# Designing a nanobody against YqjI

The target is the transcriptional regulator YqjI from Hyphomicrobiales.

Target sequence: MVRHFHERPAEEGQGRFREYMMMARGGGGFGRGGFGGPFGFGDGDGPGRPGRFLGQGQIRLLVLHLIGEEPRHGYDIIKAIEEMSGGFYAPSPGVIYPTLSYLEEAGYVVAADDGNKKRYSITDEGSAYLADNMFEASMALKALSTIGDKMKRRKERHKAEAGPELPRSVDVAMLNLREVIARKLDDDPAAASEIVRALLEFTARYE

Starting nanobody, numbered sequentially: DVQLVESGGGLVQPGGSLRLSCAASESTFSIKQVAWYRQGPGEQRELVAVILSSGSTSYADSVKGRFTISRDNAKNMVYLLMSNLRPEDTAVYYCNRITGNPWGQGTQVTVSS

Predicted structure:
Amino acid sequence: MVRHFHERPAEEGQGRFREYMMMARGGGGFGRGGFGGPFGFGDGDGPGRPGRFLGQGQIRLLVLHLIGEEPRHGYDIIKAIEEMSGGFYAPSPGVIYPTLSYLEEAGYVVAADDGNKKRYSITDEGSAYLADNMFEASMALKALSTIGDKMKRRKERHKAEAGPELPRSVDVAMLNLREVIARKLDDDPAAASEIVRALLEFTARYE
Amino acid sequence: DVQLVESGGGLVQPGGSLRLSCAASESTFSIKQVAWYRQGPGEQRELVAVILSSGSTSYADSVKGRFTISRDNAKNMVYLLMSNLRPEDTAVYYCNRITGNPWGQGTQVTVSS
């Protein structure tokens, strides 16, 4: 089964991190009702849909939080989210840029020209809104960083222990995959988020 | 790898006050947007108070009016002033960046007669 990233307007509600995480993993990770149990999947962008880890309202708060820490370009927001999750979650530009437009129209951020890009800064109204909703935002942020730490520990354990024992043919295929990805990233470092998405889609097939 | 280090806990009588401190384990680590959490006996860790880089604050309903979170940017410190303490405030208190970092050891606050 292949999953898409997907937006759903009804996902603007709030939820506790622990319950959100349990629902995200409850169907063997990313079943058809994965993020879409209370998470819902909107229209997807590709052949598979990793569940939307965060609802629309939570994505808005996450983006606003990152801009509140320091002014950022839209691409930097995507990278920051990817890094926080250890590569588990990387929202598409099709999610992030409409989110930025929403926040700008709501008066929570302002955009300024910075060469060929826009740099977004939080407004006083945006700071007040973030503070009022920070309890929900903090749950989503902790979810991302918890998963990121878990992914980092798994990666380091595999590296140190040569990984769990697999049949030789599978093990060799995994090693070759690692080499191909490494060469691709040497040539095109920007491909990382797409590679993560593809790996998550592949993984979901066997859950 | 950088932890925030909690301190200032202790034993205090109901109605008393206590000030907790939150500092980075490395002096160059910026404490930007920070939250205090607490975990009571047999309970799940819960969010207590938040302070943003802008200085804006937010509190759990259970502590509003009694707790004050503040920051001192010159010292790179965040504080939680707890006033009018109650037995139900007994917990291990943790501070953490909202973006995330490893949990520290926490600091024990015990409110009892």

All structures and binding outcomes here are computed predictions, not measurements.

## CDR1, CDR2 and CDR3 against the target's helices

What happens when the starting nanobody receives S56T+I98L?

Prediction: It binds much more weakly. Originally, S56 in CDR2 grazes target S127 and A131, while I98 in CDR3 rests against target H65, M134 and S138. The variant has no reliable pose, so neither edit can be singled out.

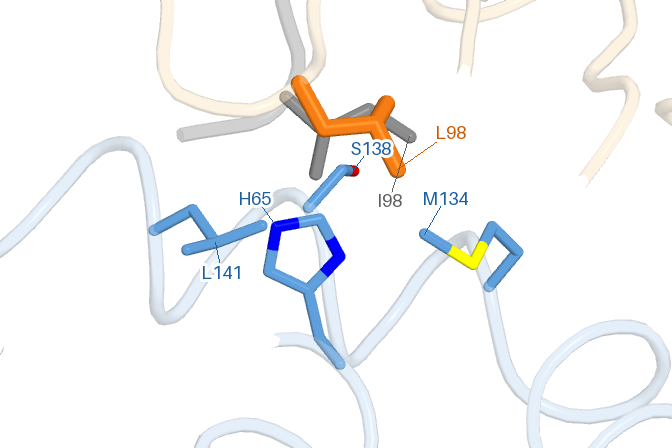
I98L near target H65, M134, S138 and L141, with the old side chain gray, the new one orange and the target's residues blue. Each close-up shows one of several predicted models, with close polar atoms joined by dashes; the text counts only contacts that most of the models share.

How does the starting design fare with Q33N+I98L?

Prediction: Much weaker binding is expected. Q33 in CDR1 hydrogen-bonds to target H65 and lies against E69. Asparagine shortens its reach, and leucine moves the branch point at 98, but no dependable pose shows whether either matters.

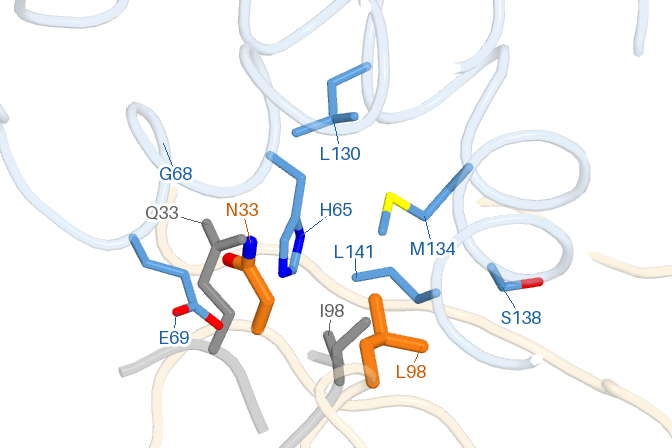
Q33N+I98L near target H65, E69, M134 and S138.

What does S58H do in CDR2?

Prediction: The variant binds far more weakly. Binder S58 hydrogen-bonds to the backbone of target A131 and touches F135. A histidine ring may be too bulky here, though the variant's placement is uncertain.

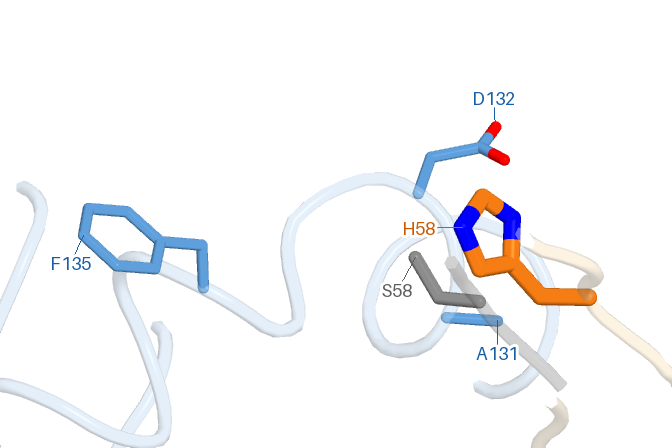
S58H beside target A131, D132 and F135.

And S58A at the same position?

Prediction: Binding is again much weaker, with no trustworthy pose. Alanine removes only the hydroxyl, so bulk cannot explain both results. Serine's bond to the target's A131 backbone probably matters.

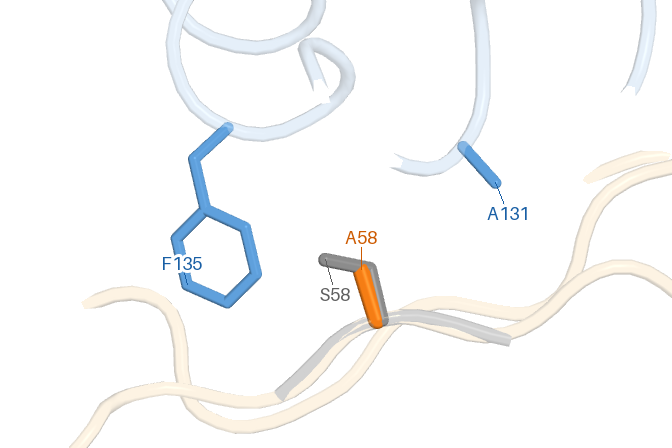
S58A beside target A131 and F135, with the variant laid onto the earlier design's pose.

## CDR2 and the target around S127

What follows from S56N alone?

Prediction: The nanobody binds more tightly. Serine only brushes target S127 and A131, whereas asparagine lies against S127 and hydrogen-bonds to it. The longer polar side chain seems to bridge a gap. This variant becomes the running best.

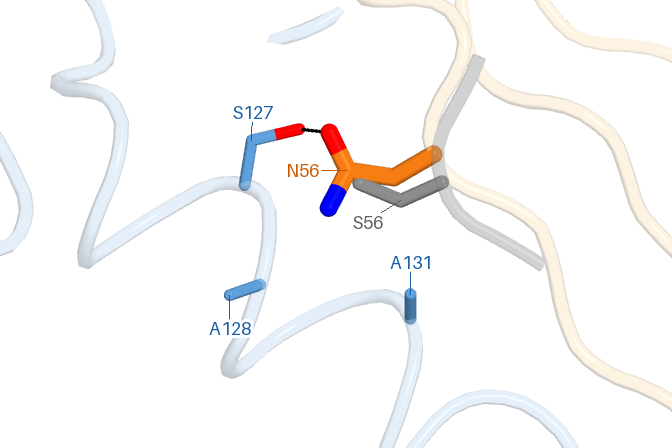
S56N near target S127, A128 and A131.

How does adding S54R change things?

Prediction: Binding tightens further. Binder S54 hydrogen-bonds to target S127. Arginine extends along target I122, T123 and S127, bonds to the I122 backbone and forms a salt bridge with D124. Its reach and positive charge plausibly outweigh the lost contact between binder S58 and target F135. The running best now carries S54R+S56N.

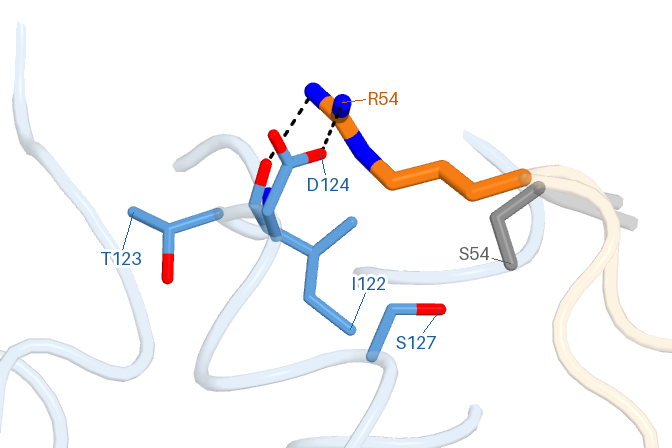
S54R beside target I122, T123, D124 and S127.

## Position 58 and CDR3

What is the effect of S58G+T99A?

Prediction: This pair binds much more weakly than the running best. Glycine loses serine's bond to the target's A131 backbone and makes no stable contact. In CDR3, T99 touches target M84, while A99 touches L141. The missing hydroxyl at 58 is a reasonable suspect, but the edits are not separated.

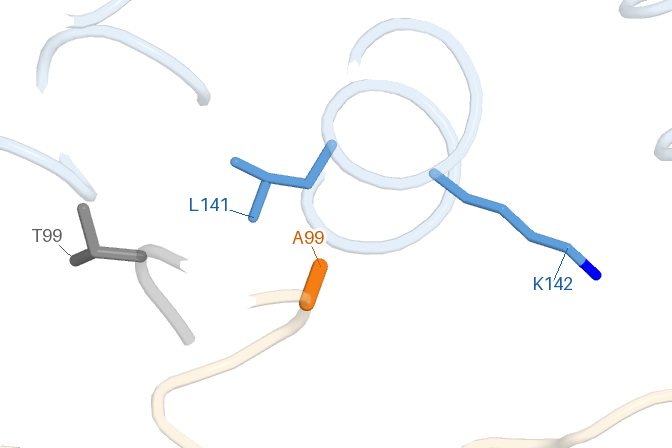
T99A near target L141 and K142, with the old binder laid onto the new pose.

How does CDR3 respond to I98L+T99W?

Prediction: Tighter binding results, with a shifted pose. L98 keeps isoleucine's contacts with target H65 and M134 and adds L141. W99 leaves M84 to lie across target S138, L141 and K142, hydrogen-bonding to S138. Binder L52 and S58 also gain contact with target M134, although binder E46 approaches the like-charged target E7.

The broad indole probably covers this helical surface better than threonine can, but neither edit is tested alone. Both join the running best, even though I98L appeared earlier in variants predicted to be much weaker.

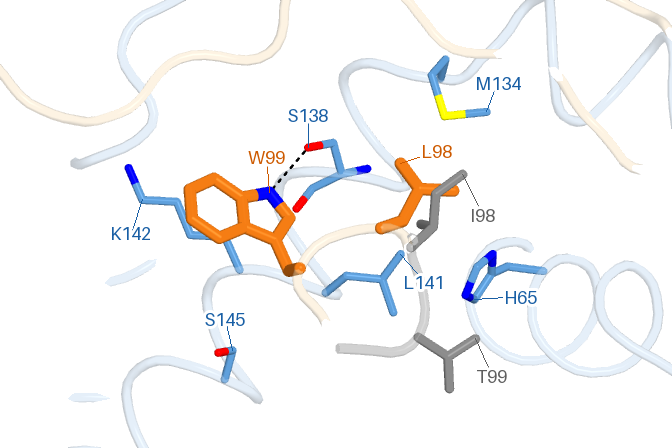
I98L+T99W near target H65, M134, S138, L141, K142 and S145.

## Along CDR2

Where does S58G+Y59V leave the design?

Prediction: It binds far more weakly. In the running best, S58 touches target R3, F5 and M134 and bonds to the A131 backbone. Binder Y59 touches target V2 and pairs its backbone with R3 and F5. Neither replacement holds a lasting contact, and either loss could contribute.

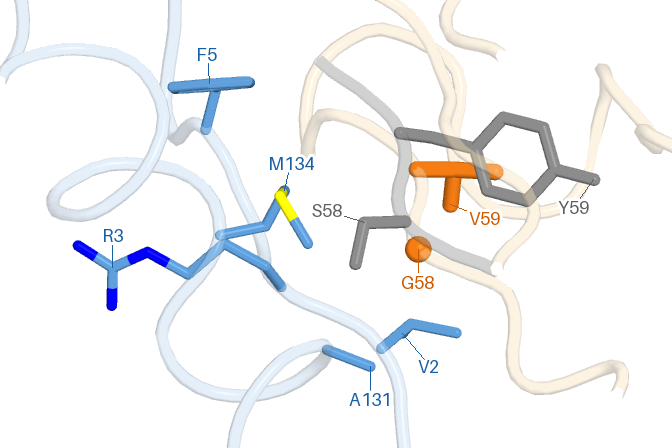
S58G+Y59V near target V2, R3, F5, A131 and M134.

What if arginine changes places, through R54S+S58R?

Prediction: Binding weakens greatly, and the pose moves. S54 bonds to target S127 but gives up arginine's links to I122 and D124. R58 touches target A131 and forms a salt bridge with D132, but loses the A131 backbone bond. Binder N56 and L98 also lose packing against target S127 and L141, respectively. New contacts, including a salt bridge from binder K32 to target E70, apparently cannot compensate.

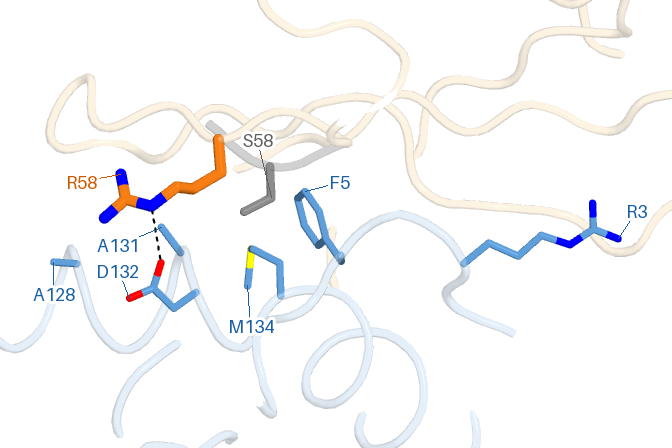
S58R near target A131, D132 and M134.

What does R54N do by itself?

Prediction: The variant binds much more weakly. Like serine, asparagine hydrogen-bonds to target S127 without reaching I122 or D124, and binder N56 loses its packing against S127. This single edit supports the inference that position 54 needs arginine's length, charge or both.

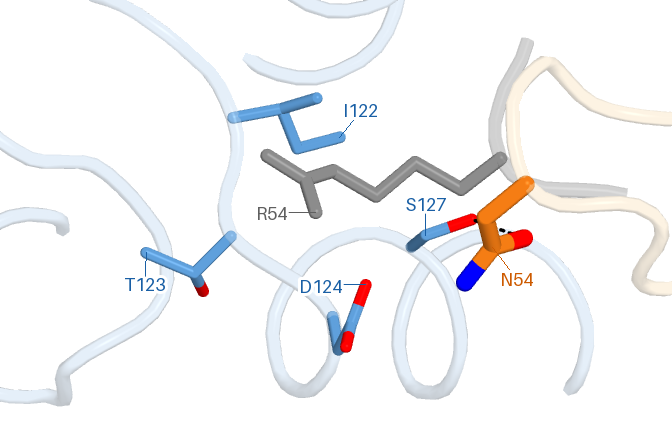
R54N beside target I122, T123, D124 and S127.

How does T57L compare with the running best?

Prediction: Binding stays about the same. Both residues pair their backbone with target M1 and R3. Leucine trades another bond to the M1 backbone for contact with V2, while binder Y59 and D61 gain contacts with target H4 and H6. Main-chain pairing may make the side chain less important here. T57 is retained.

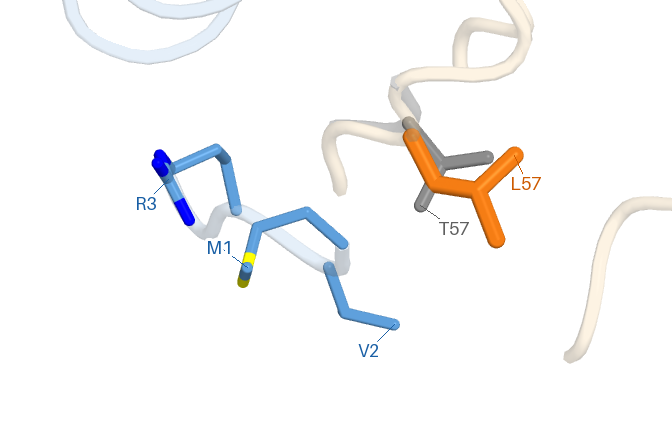
T57L beside target M1, V2 and R3.

What comes of L52F?

Prediction: The nanobody binds more weakly. Phenylalanine meets the same target residues as leucine, L130, A131 and M134, but the pose shifts. Binder R54 loses its bond to the target's I122 backbone, and binder L98 loses target M134. The larger ring may displace other contacts without reaching new surface.

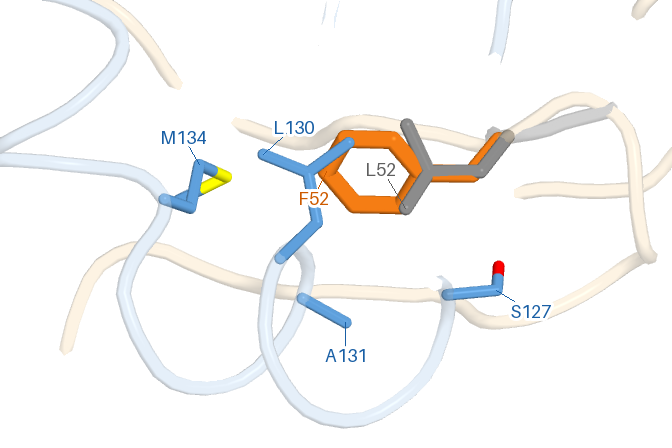
L52F near target S127, L130, A131 and M134.

## CDR1 and CDR2 beside target G68 and E69

What about the combination L52F+S53N?

Prediction: This variant also binds more weakly than the running best. F52 again meets target L130, A131 and M134 in a shifted pose. Binder S53 bonds to the backbone of target G68, whereas N53 only skims G68 and E69, and binder Q33 loses target E69. Since L52F alone is predicted to weaken binding, S53N has no clear effect of its own.

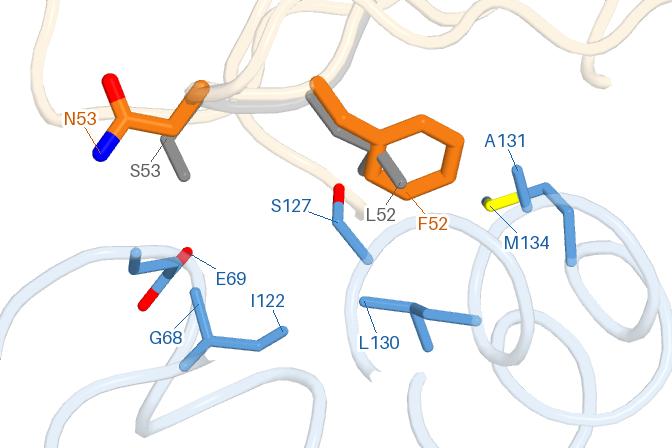
L52F+S53N near target G68, E69, L130, A131 and M134.

How does the design respond to Q33N+S53T?

Prediction: It binds more tightly and becomes the running best. Binder Q33 bonds to target H65 and its backbone, and touches G68 and E69. N33 keeps a hydrogen bond to H65 and sits against H65 and E69. T53 gives up serine's bond to the G68 backbone, retaining only glancing contact.

Binder K32 gains contact with target E69 and a salt bridge with E70, while the like-charge encounter between binder E46 and target E7 disappears. These changes may offset the lost contacts, which include binder L52 with target M134. The edited side chains alone do not explain the gain, and neither can claim it.

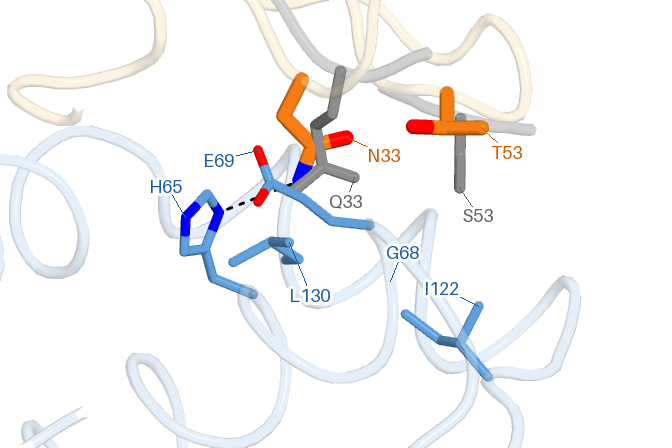
Q33N+S53T near target H65, G68 and E69.

## What YqjI wants from a binder

The best design overall carries Q33N+S53T+S54R+S56N+I98L+T99W. It is predicted to bind much more tightly than the starting nanobody, with a confidently modelled interface.

Final sequence: DVQLVESGGGLVQPGGSLRLSCAASESTFSIKNVAWYRQGPGEQRELVAVILTRGNTSYADSVKGRFTISRDNAKNMVYLLMSNLRPEDTAVYYCNRLWGNPWGQGTQVTVSS

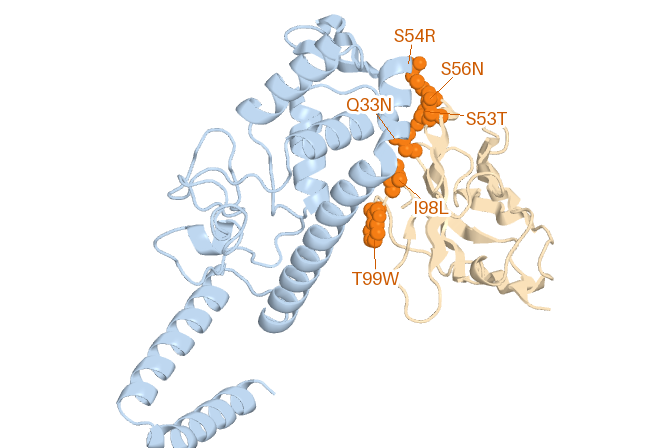
The final complex, with the target pale blue, the binder pale orange and the side chains that differ from the start as orange spheres.

The predictions favor positive side chains facing the target's acidic residues: binder R54 with D124, K32 with E70 and R97 with E69. Of these, only position 54 is tested directly. Compact polar residues supply hydrogen bonds: binder N33 to target H65, N56 to S127 and S58 to the A131 backbone.

Nonpolar packing complements these bonds. Binder V50, L52 and L98 cover the target's L130, A131 and M134 patch, while the large aromatic W99 lies across target L141, K142 and S145. The support for L98 with W99, and for N33 with T53, applies to each pair together.

The predictions argue against a short, neutral residue at binder position 54, a phenylalanine ring at 52 and replacing serine at 58, where every variant tried, with a smaller or larger side chain, is expected to bind much more weakly.